Mutating an antibody against a bacterial MIP18-like protein

The target was a bacterial protein containing a MIP18 family-like domain. Its binding site combined several loops with a short stretch of helix, and the binder was an antibody Fv.

Target sequence: MSQSVKAELLDWLKPVQDPELHMSLVDLGLIYDADLDEAGKALIKMTLTSPGCPAADYLTHLVKERLLEKQGISEAQVDLVWEPQWNPTEMASEECKEVLGLW

Starting heavy (VH) and light (VL) chains: VH: EVQLQQSGPELEKPGASVKISCKASGYTFTDDAINWVKQSNGKSLEWIGNILPRYAYASYNQKFKGRATLTVDKSSSTAYMQLKSLTSEDSAVYYCARIRSSNWYFDYWGQGTTLTVSS VL: DIQMTQSPASLSASVGETVTITCRASKNIRSYLAWYQQKQGKSPQLLVYNANILAEGVPSRFSGSGSGTQFSLKINSLQPEDFGSYYCQHGWDSPYTFGGGTKLEIK

Numbering runs sequentially along each chain. The site took in target P19 and E20, the S50 to A55 loop, helical D57, Y58 and H61, and loop residues W82, E83 and Q85. All structures and outcomes here were computed, not measured, and real binding may differ. Each mutant was compared with the parent sequence, the best design up to that point.

1. Our calculations indicated that heavy S102A disfavored complex formation. The serine had hydrogen-bonded to target E20 through both side chain and backbone. Alanine only grazed that residue and the pose shifted, suggesting that the hydroxyl helped position CDR-H3.

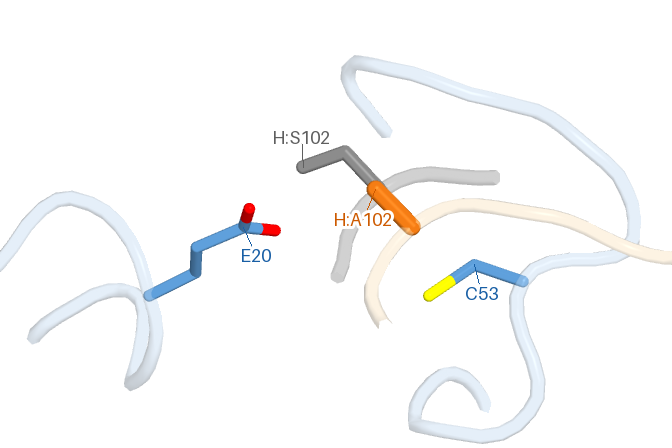
Heavy S102A near target E20 and C53, with the old side chain gray, the new one orange and target residues blue. Only one of the repeated predictions is pictured each time, with dashes for its possible hydrogen bonds; some don't hold up in repeat predictions, and the text doesn't count them.

2. A quick pass on heavy Y57F predicted much weaker binding. This CDR-H2 tyrosine had rested against target D57, Y58 and H61, and the mutant could not be placed reliably. Only a hydroxyl was removed, and the parent's contacts did not explain why that mattered so much.

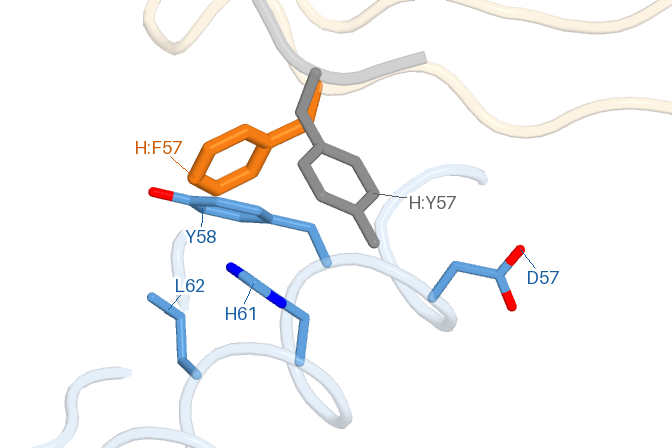
Heavy Y57F, laid onto the parent pose, with target D57, Y58, H61 and L62.

3. The mutant with heavy A33S and light R30Y was predicted to bind far less tightly than the parent sequence. The alanine had touched target P54, and the arginine had hydrogen-bonded to target Q85. No dependable pose emerged, and neither mutation could be singled out.

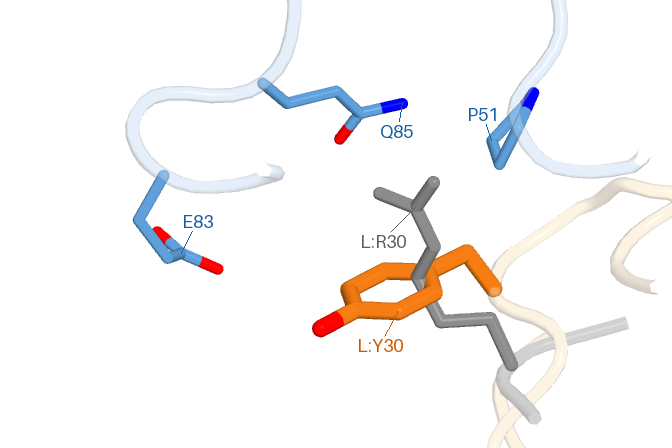
Light R30Y with target P51, E83 and Q85.

4. Heavy W104Y with light R30G was calculated to be about neutral toward complex formation. Tyrosine brushed target G52 as tryptophan had. Glycine gave up the bond to target Q85, and heavy L52 slipped off target P54. The arginine therefore looked dispensable, at least in this pairing.

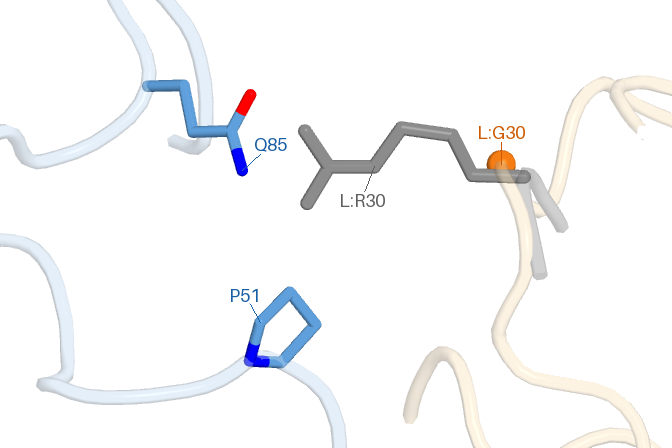
Light R30G with target P51 and Q85.

5. In the model, heavy W104T with light D93M seemed to hurt binding badly. Both original residues had only skimmed the target loop around G52, yet the mutant's placement was uncertain. Losing an aromatic ring that supported the antibody's own loops was one possible cause.

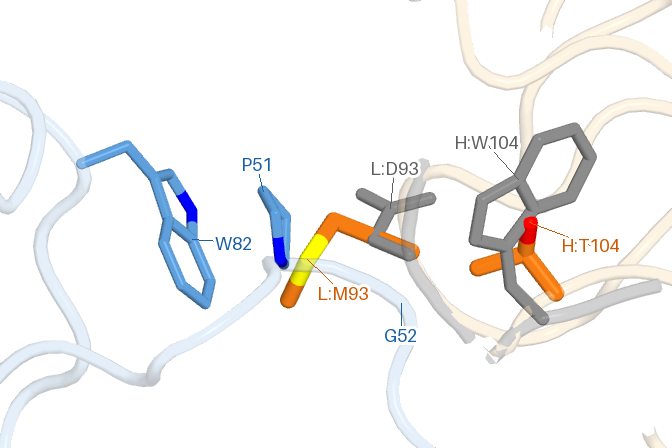
Light D93M and heavy W104T, laid onto the parent pose, with target P51, G52 and W82.

6. The complex carrying heavy Y57A, light G91D and light Y96W was predicted to be far weaker, with no trustworthy pose. The mutations removed the ring lying on the target helix, added a charge beside target G52, and took away the hydroxyl bonded to that glycine's backbone. Any of these could have contributed.

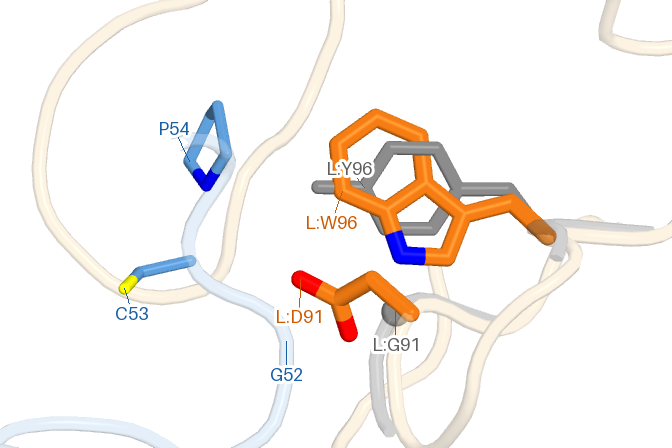
Light Y96W and G91D, laid onto the parent pose, with target G52, C53 and P54.

7. Our calculations indicated that heavy Y55M disfavored binding. Methionine still lay against target P19 and Y58 but could not reproduce tyrosine's hydrogen bond to the P19 backbone. Heavy S101 moved against target E20, which apparently did not make up for losing the ring and its hydroxyl.

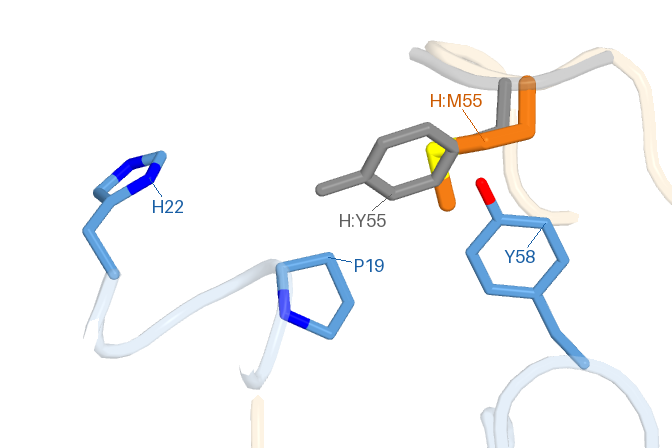
Heavy Y55M with target P19, H22 and Y58.

8. A quick computed pass on heavy L52F with light G91R pointed to a large loss of binding. The leucine had nestled against target P54, A55 and Y58, and the glycine sat beside target G52. The pose became unreliable, perhaps because one or both replacements were too bulky.

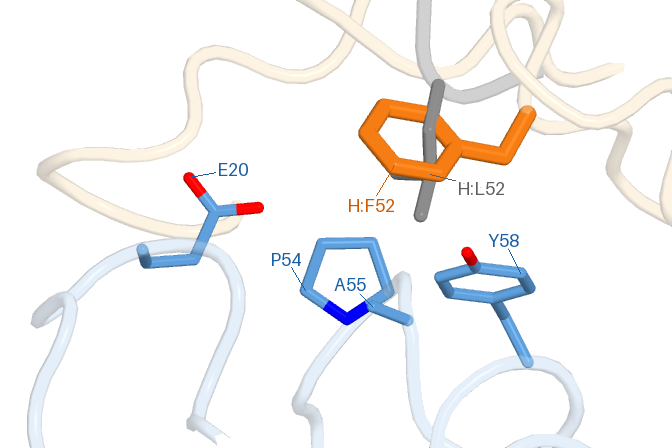
Heavy L52F with target E20, P54, A55 and Y58.

9. The mutant with heavy S59T and S101I was predicted to bind more tightly and became the parent sequence. Threonine kept serine's hydrogen bond to target D57, and heavy Y57 gained one to the same aspartate. Isoleucine pressed against target E20 and A55, where serine had only brushed E20. Better packing and polar support were both plausible explanations.

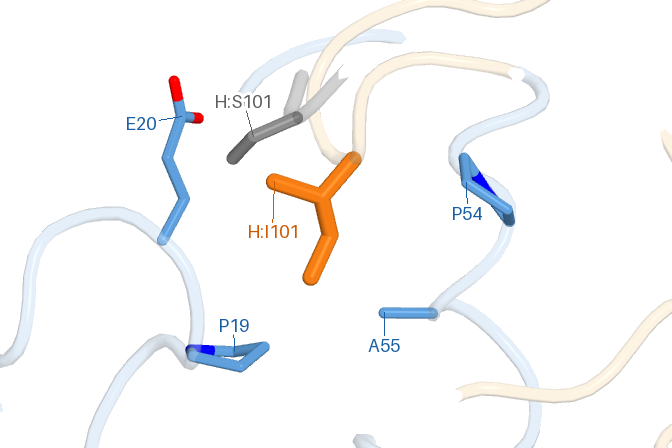
Heavy S101I with target P19, E20, P54 and A55.

10. Heavy T28I, A33S and A56D together favored complex formation in our calculations, and all were carried forward. Heavy positions 28 and 56 made no lasting target contact before or after, while serine sat against target P54 as alanine had. Light G91 gained a backbone hydrogen bond to target G52, so the benefit may have been indirect. Tolerance of A33S here cast suspicion on light R30Y in mutant 3.

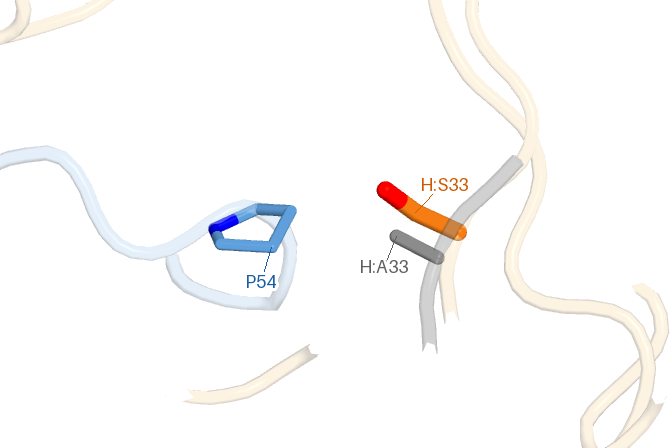
Heavy A33S with target P54.

11. Heavy L52W with Y55T was predicted to hurt binding severely. In the parent sequence, the leucine touched target A55 and Y58, and the tyrosine touched target P19 and Y58, now without its hydrogen bond. The mutant had no convincing pose. Enlarging one side chain while shrinking the other may have spoiled their fit around target Y58.

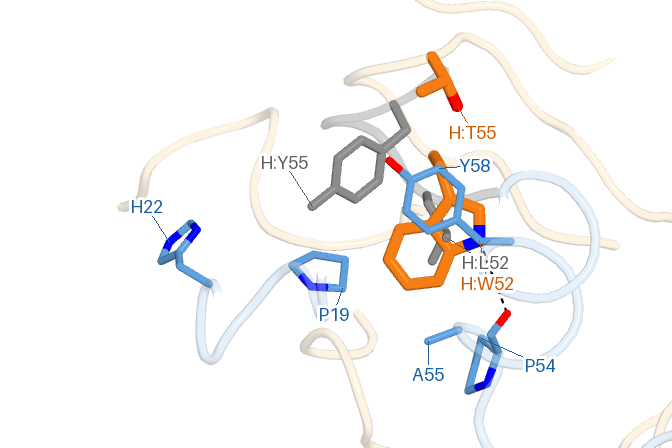
Heavy L52W and Y55T with target P19, H22, P54, A55 and Y58.

12. The light D93G complex was predicted to be tighter, making this mutant the parent sequence. Aspartate had hardly reached target G52, whereas glycine formed a backbone hydrogen bond with target P51. Light W92 lost its backbone bond to target G52, but light R30 regained its bond to target Q85 and light Y32 met target S50. Glycine's flexibility probably let CDR-L3 settle differently against the loop.

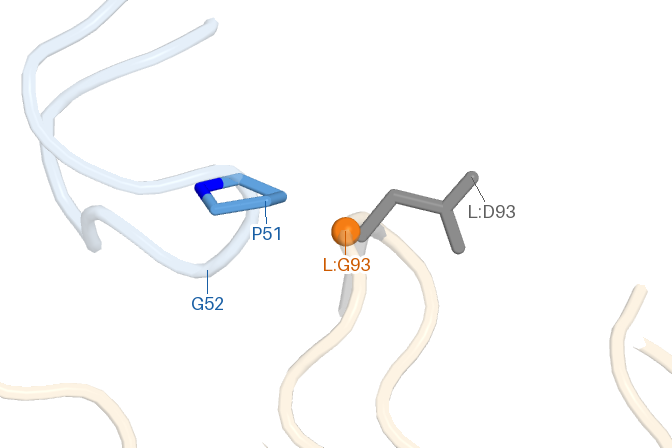
Light D93G with target P51 and G52.

13. Our calculations indicated that heavy Y55P with Y57H strongly disfavored complex formation, leaving the pose unresolved. These tyrosines had covered target P19, D57, Y58 and H61. Proline may have distorted CDR-H2, and the shorter histidine may have been unable to maintain the bond to target D57.

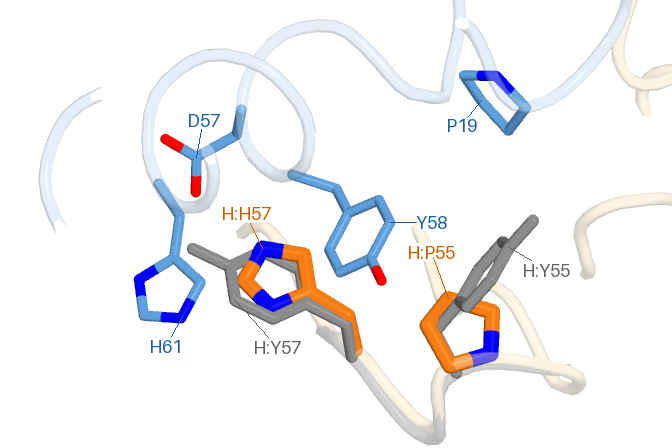
Heavy Y57H and Y55P, laid onto the parent pose, with target P19, D57, Y58 and H61.

14. A quick pass on heavy S102Y with N103F predicted much poorer binding. Tyrosine kept serine's contact with target E20, reached C53 and hydrogen-bonded to D18, while phenylalanine, like asparagine, only skimmed the target loop. Heavy R54 gained a salt bridge to target E20, but heavy D31 also came close to that glutamate. Charge repulsion or strain in CDR-H3 may have outweighed the added contacts.

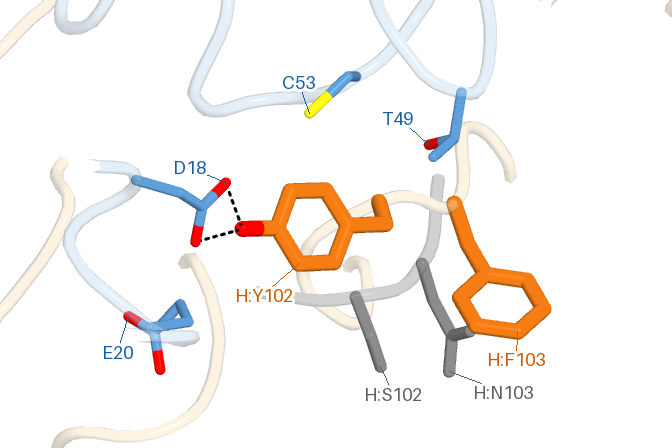
Heavy S102Y and N103F with target D18, E20, T49 and C53.

15. The mutant with heavy R100Y and light G91Q was expected to bind far less tightly. Tyrosine lost arginine's faint contact with target P54, while glutamine preserved the backbone bond to target G52. Heavy W104 moved against target E20, S50 and C53, but heavy Y57 lost its bond to target D57, heavy S102 left target E20 and light Y32 left target S50. The rearrangement seemed to cost more than it gained.

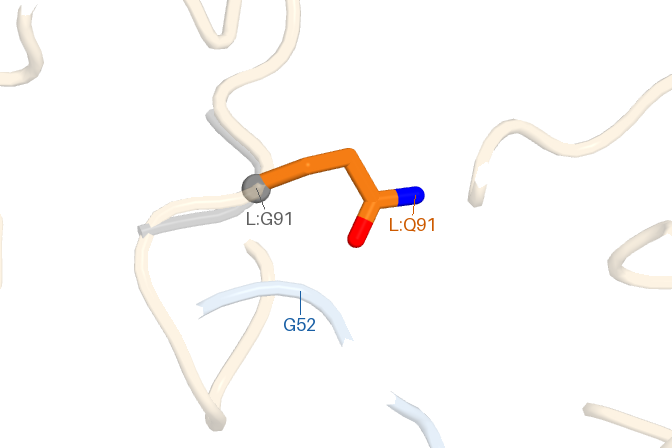
Light G91Q with target G52.

16. Heavy L52I, heavy I99L and light Y32M together strongly disfavored the computed complex. Isoleucine traded target A55 and Y58 for P54, leucine stayed on target P54, and methionine kept target P51 but lost S50. Heavy N50 lost its hydrogen bond to the target P54 backbone, and heavy Y57 and T59 lost theirs to target D57. Even these modest shape changes appeared to unseat CDR-H2.

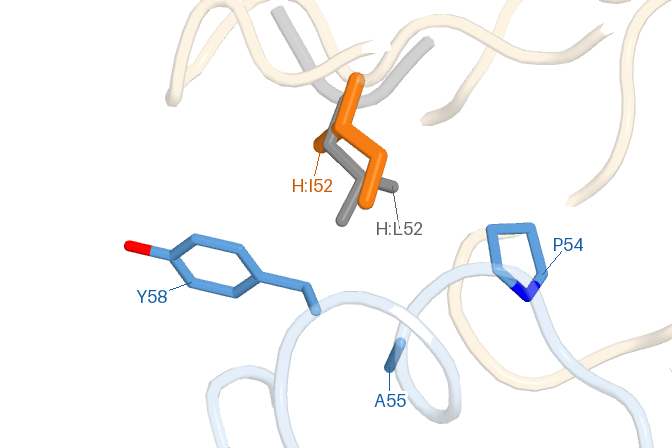
Heavy L52I with target P54, A55 and Y58.

17. In the model, heavy S33Y seemed to hurt binding greatly, and the antibody could not be positioned with confidence. Alanine and serine had both fitted against target P54, so there was probably no room for an aromatic ring.

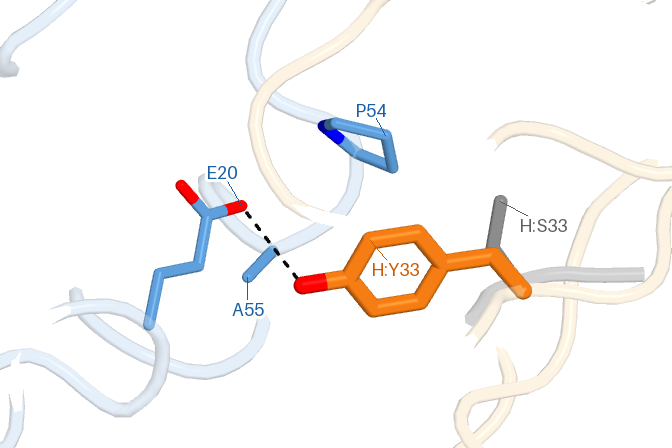
Heavy S33Y with target E20, P54 and A55.

18. The complex with heavy S33L, L52Y and Y57W was predicted to be far weaker than the parent's and had no reliable pose. Each mutation enlarged a side chain facing the target between P54 and H61. Crowding was a reasonable inference, though the individual effects could not be separated.

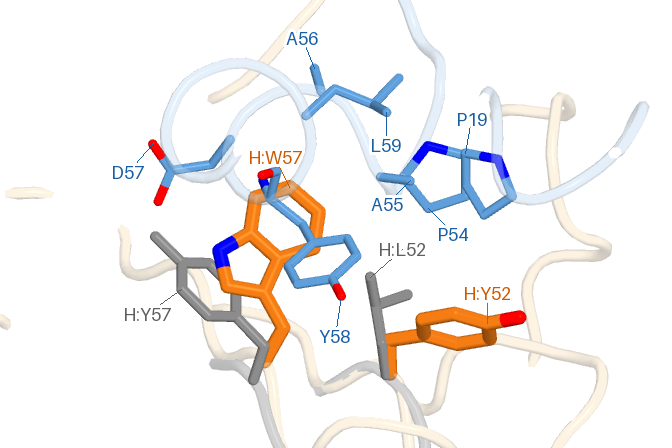
Heavy Y57W and L52Y, laid onto the parent pose, with target P19, P54, A55, A56, D57, Y58 and L59.

The best design was mutant 12, which carried heavy T28I, A33S, A56D, S59T and S101I plus light D93G. It was predicted to bind far better than the starting antibody, with a confidently modelled interface.

Final sequences: VH: EVQLQQSGPELEKPGASVKISCKASGYIFTDDSINWVKQSNGKSLEWIGNILPRYDYATYNQKFKGRATLTVDKSSSTAYMQLKSLTSEDSAVYYCARIRISNWYFDYWGQGTTLTVSS VL: DIQMTQSPASLSASVGETVTITCRASKNIRSYLAWYQQKQGKSPQLLVYNANILAEGVPSRFSGSGSGTQFSLKINSLQPEDFGSYYCQHGWGSPYTFGGGTKLEIK

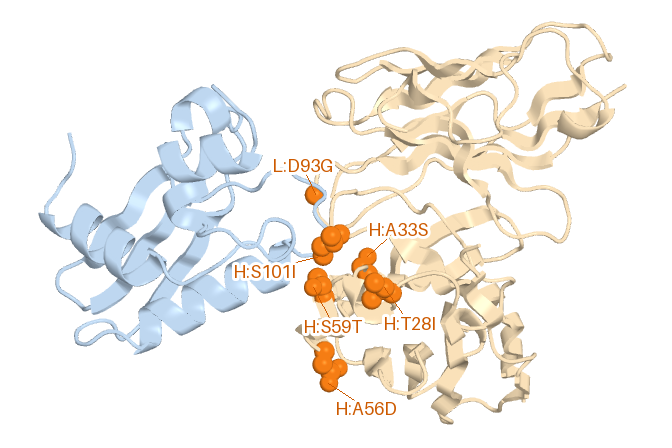
The final complex, with the target pale blue, the antibody pale orange and side chains that differ from the start as orange spheres.

The predictions favored a close fit around the target's P51 to P54 loop. Light G91 and G93 bonded to its backbone through their own, and light Y96 and heavy N50 added hydrogen bonds. Light Y32 and W92 covered target P51, while heavy I99 and a small residue at heavy 33 met target P54.

At the helix, the predictions favored hydroxyls from heavy Y57 and T59 for target D57, with heavy L52, Y55 and Y57 around target Y58. Near target E20, they favored serine at heavy 102, and isoleucine at heavy 101 as part of a pair with T59. Light R30 ended up contacting target W82, E83 and Q85, although an earlier mutant had managed without it.

The changes to avoid, by these predictions, were bulk at heavy 33 and replacement of either heavy Y55 or Y57, even phenylalanine for Y57. Substitutions at heavy L52 and light G91 also accompanied large predicted losses, though they were only tested alongside other mutations.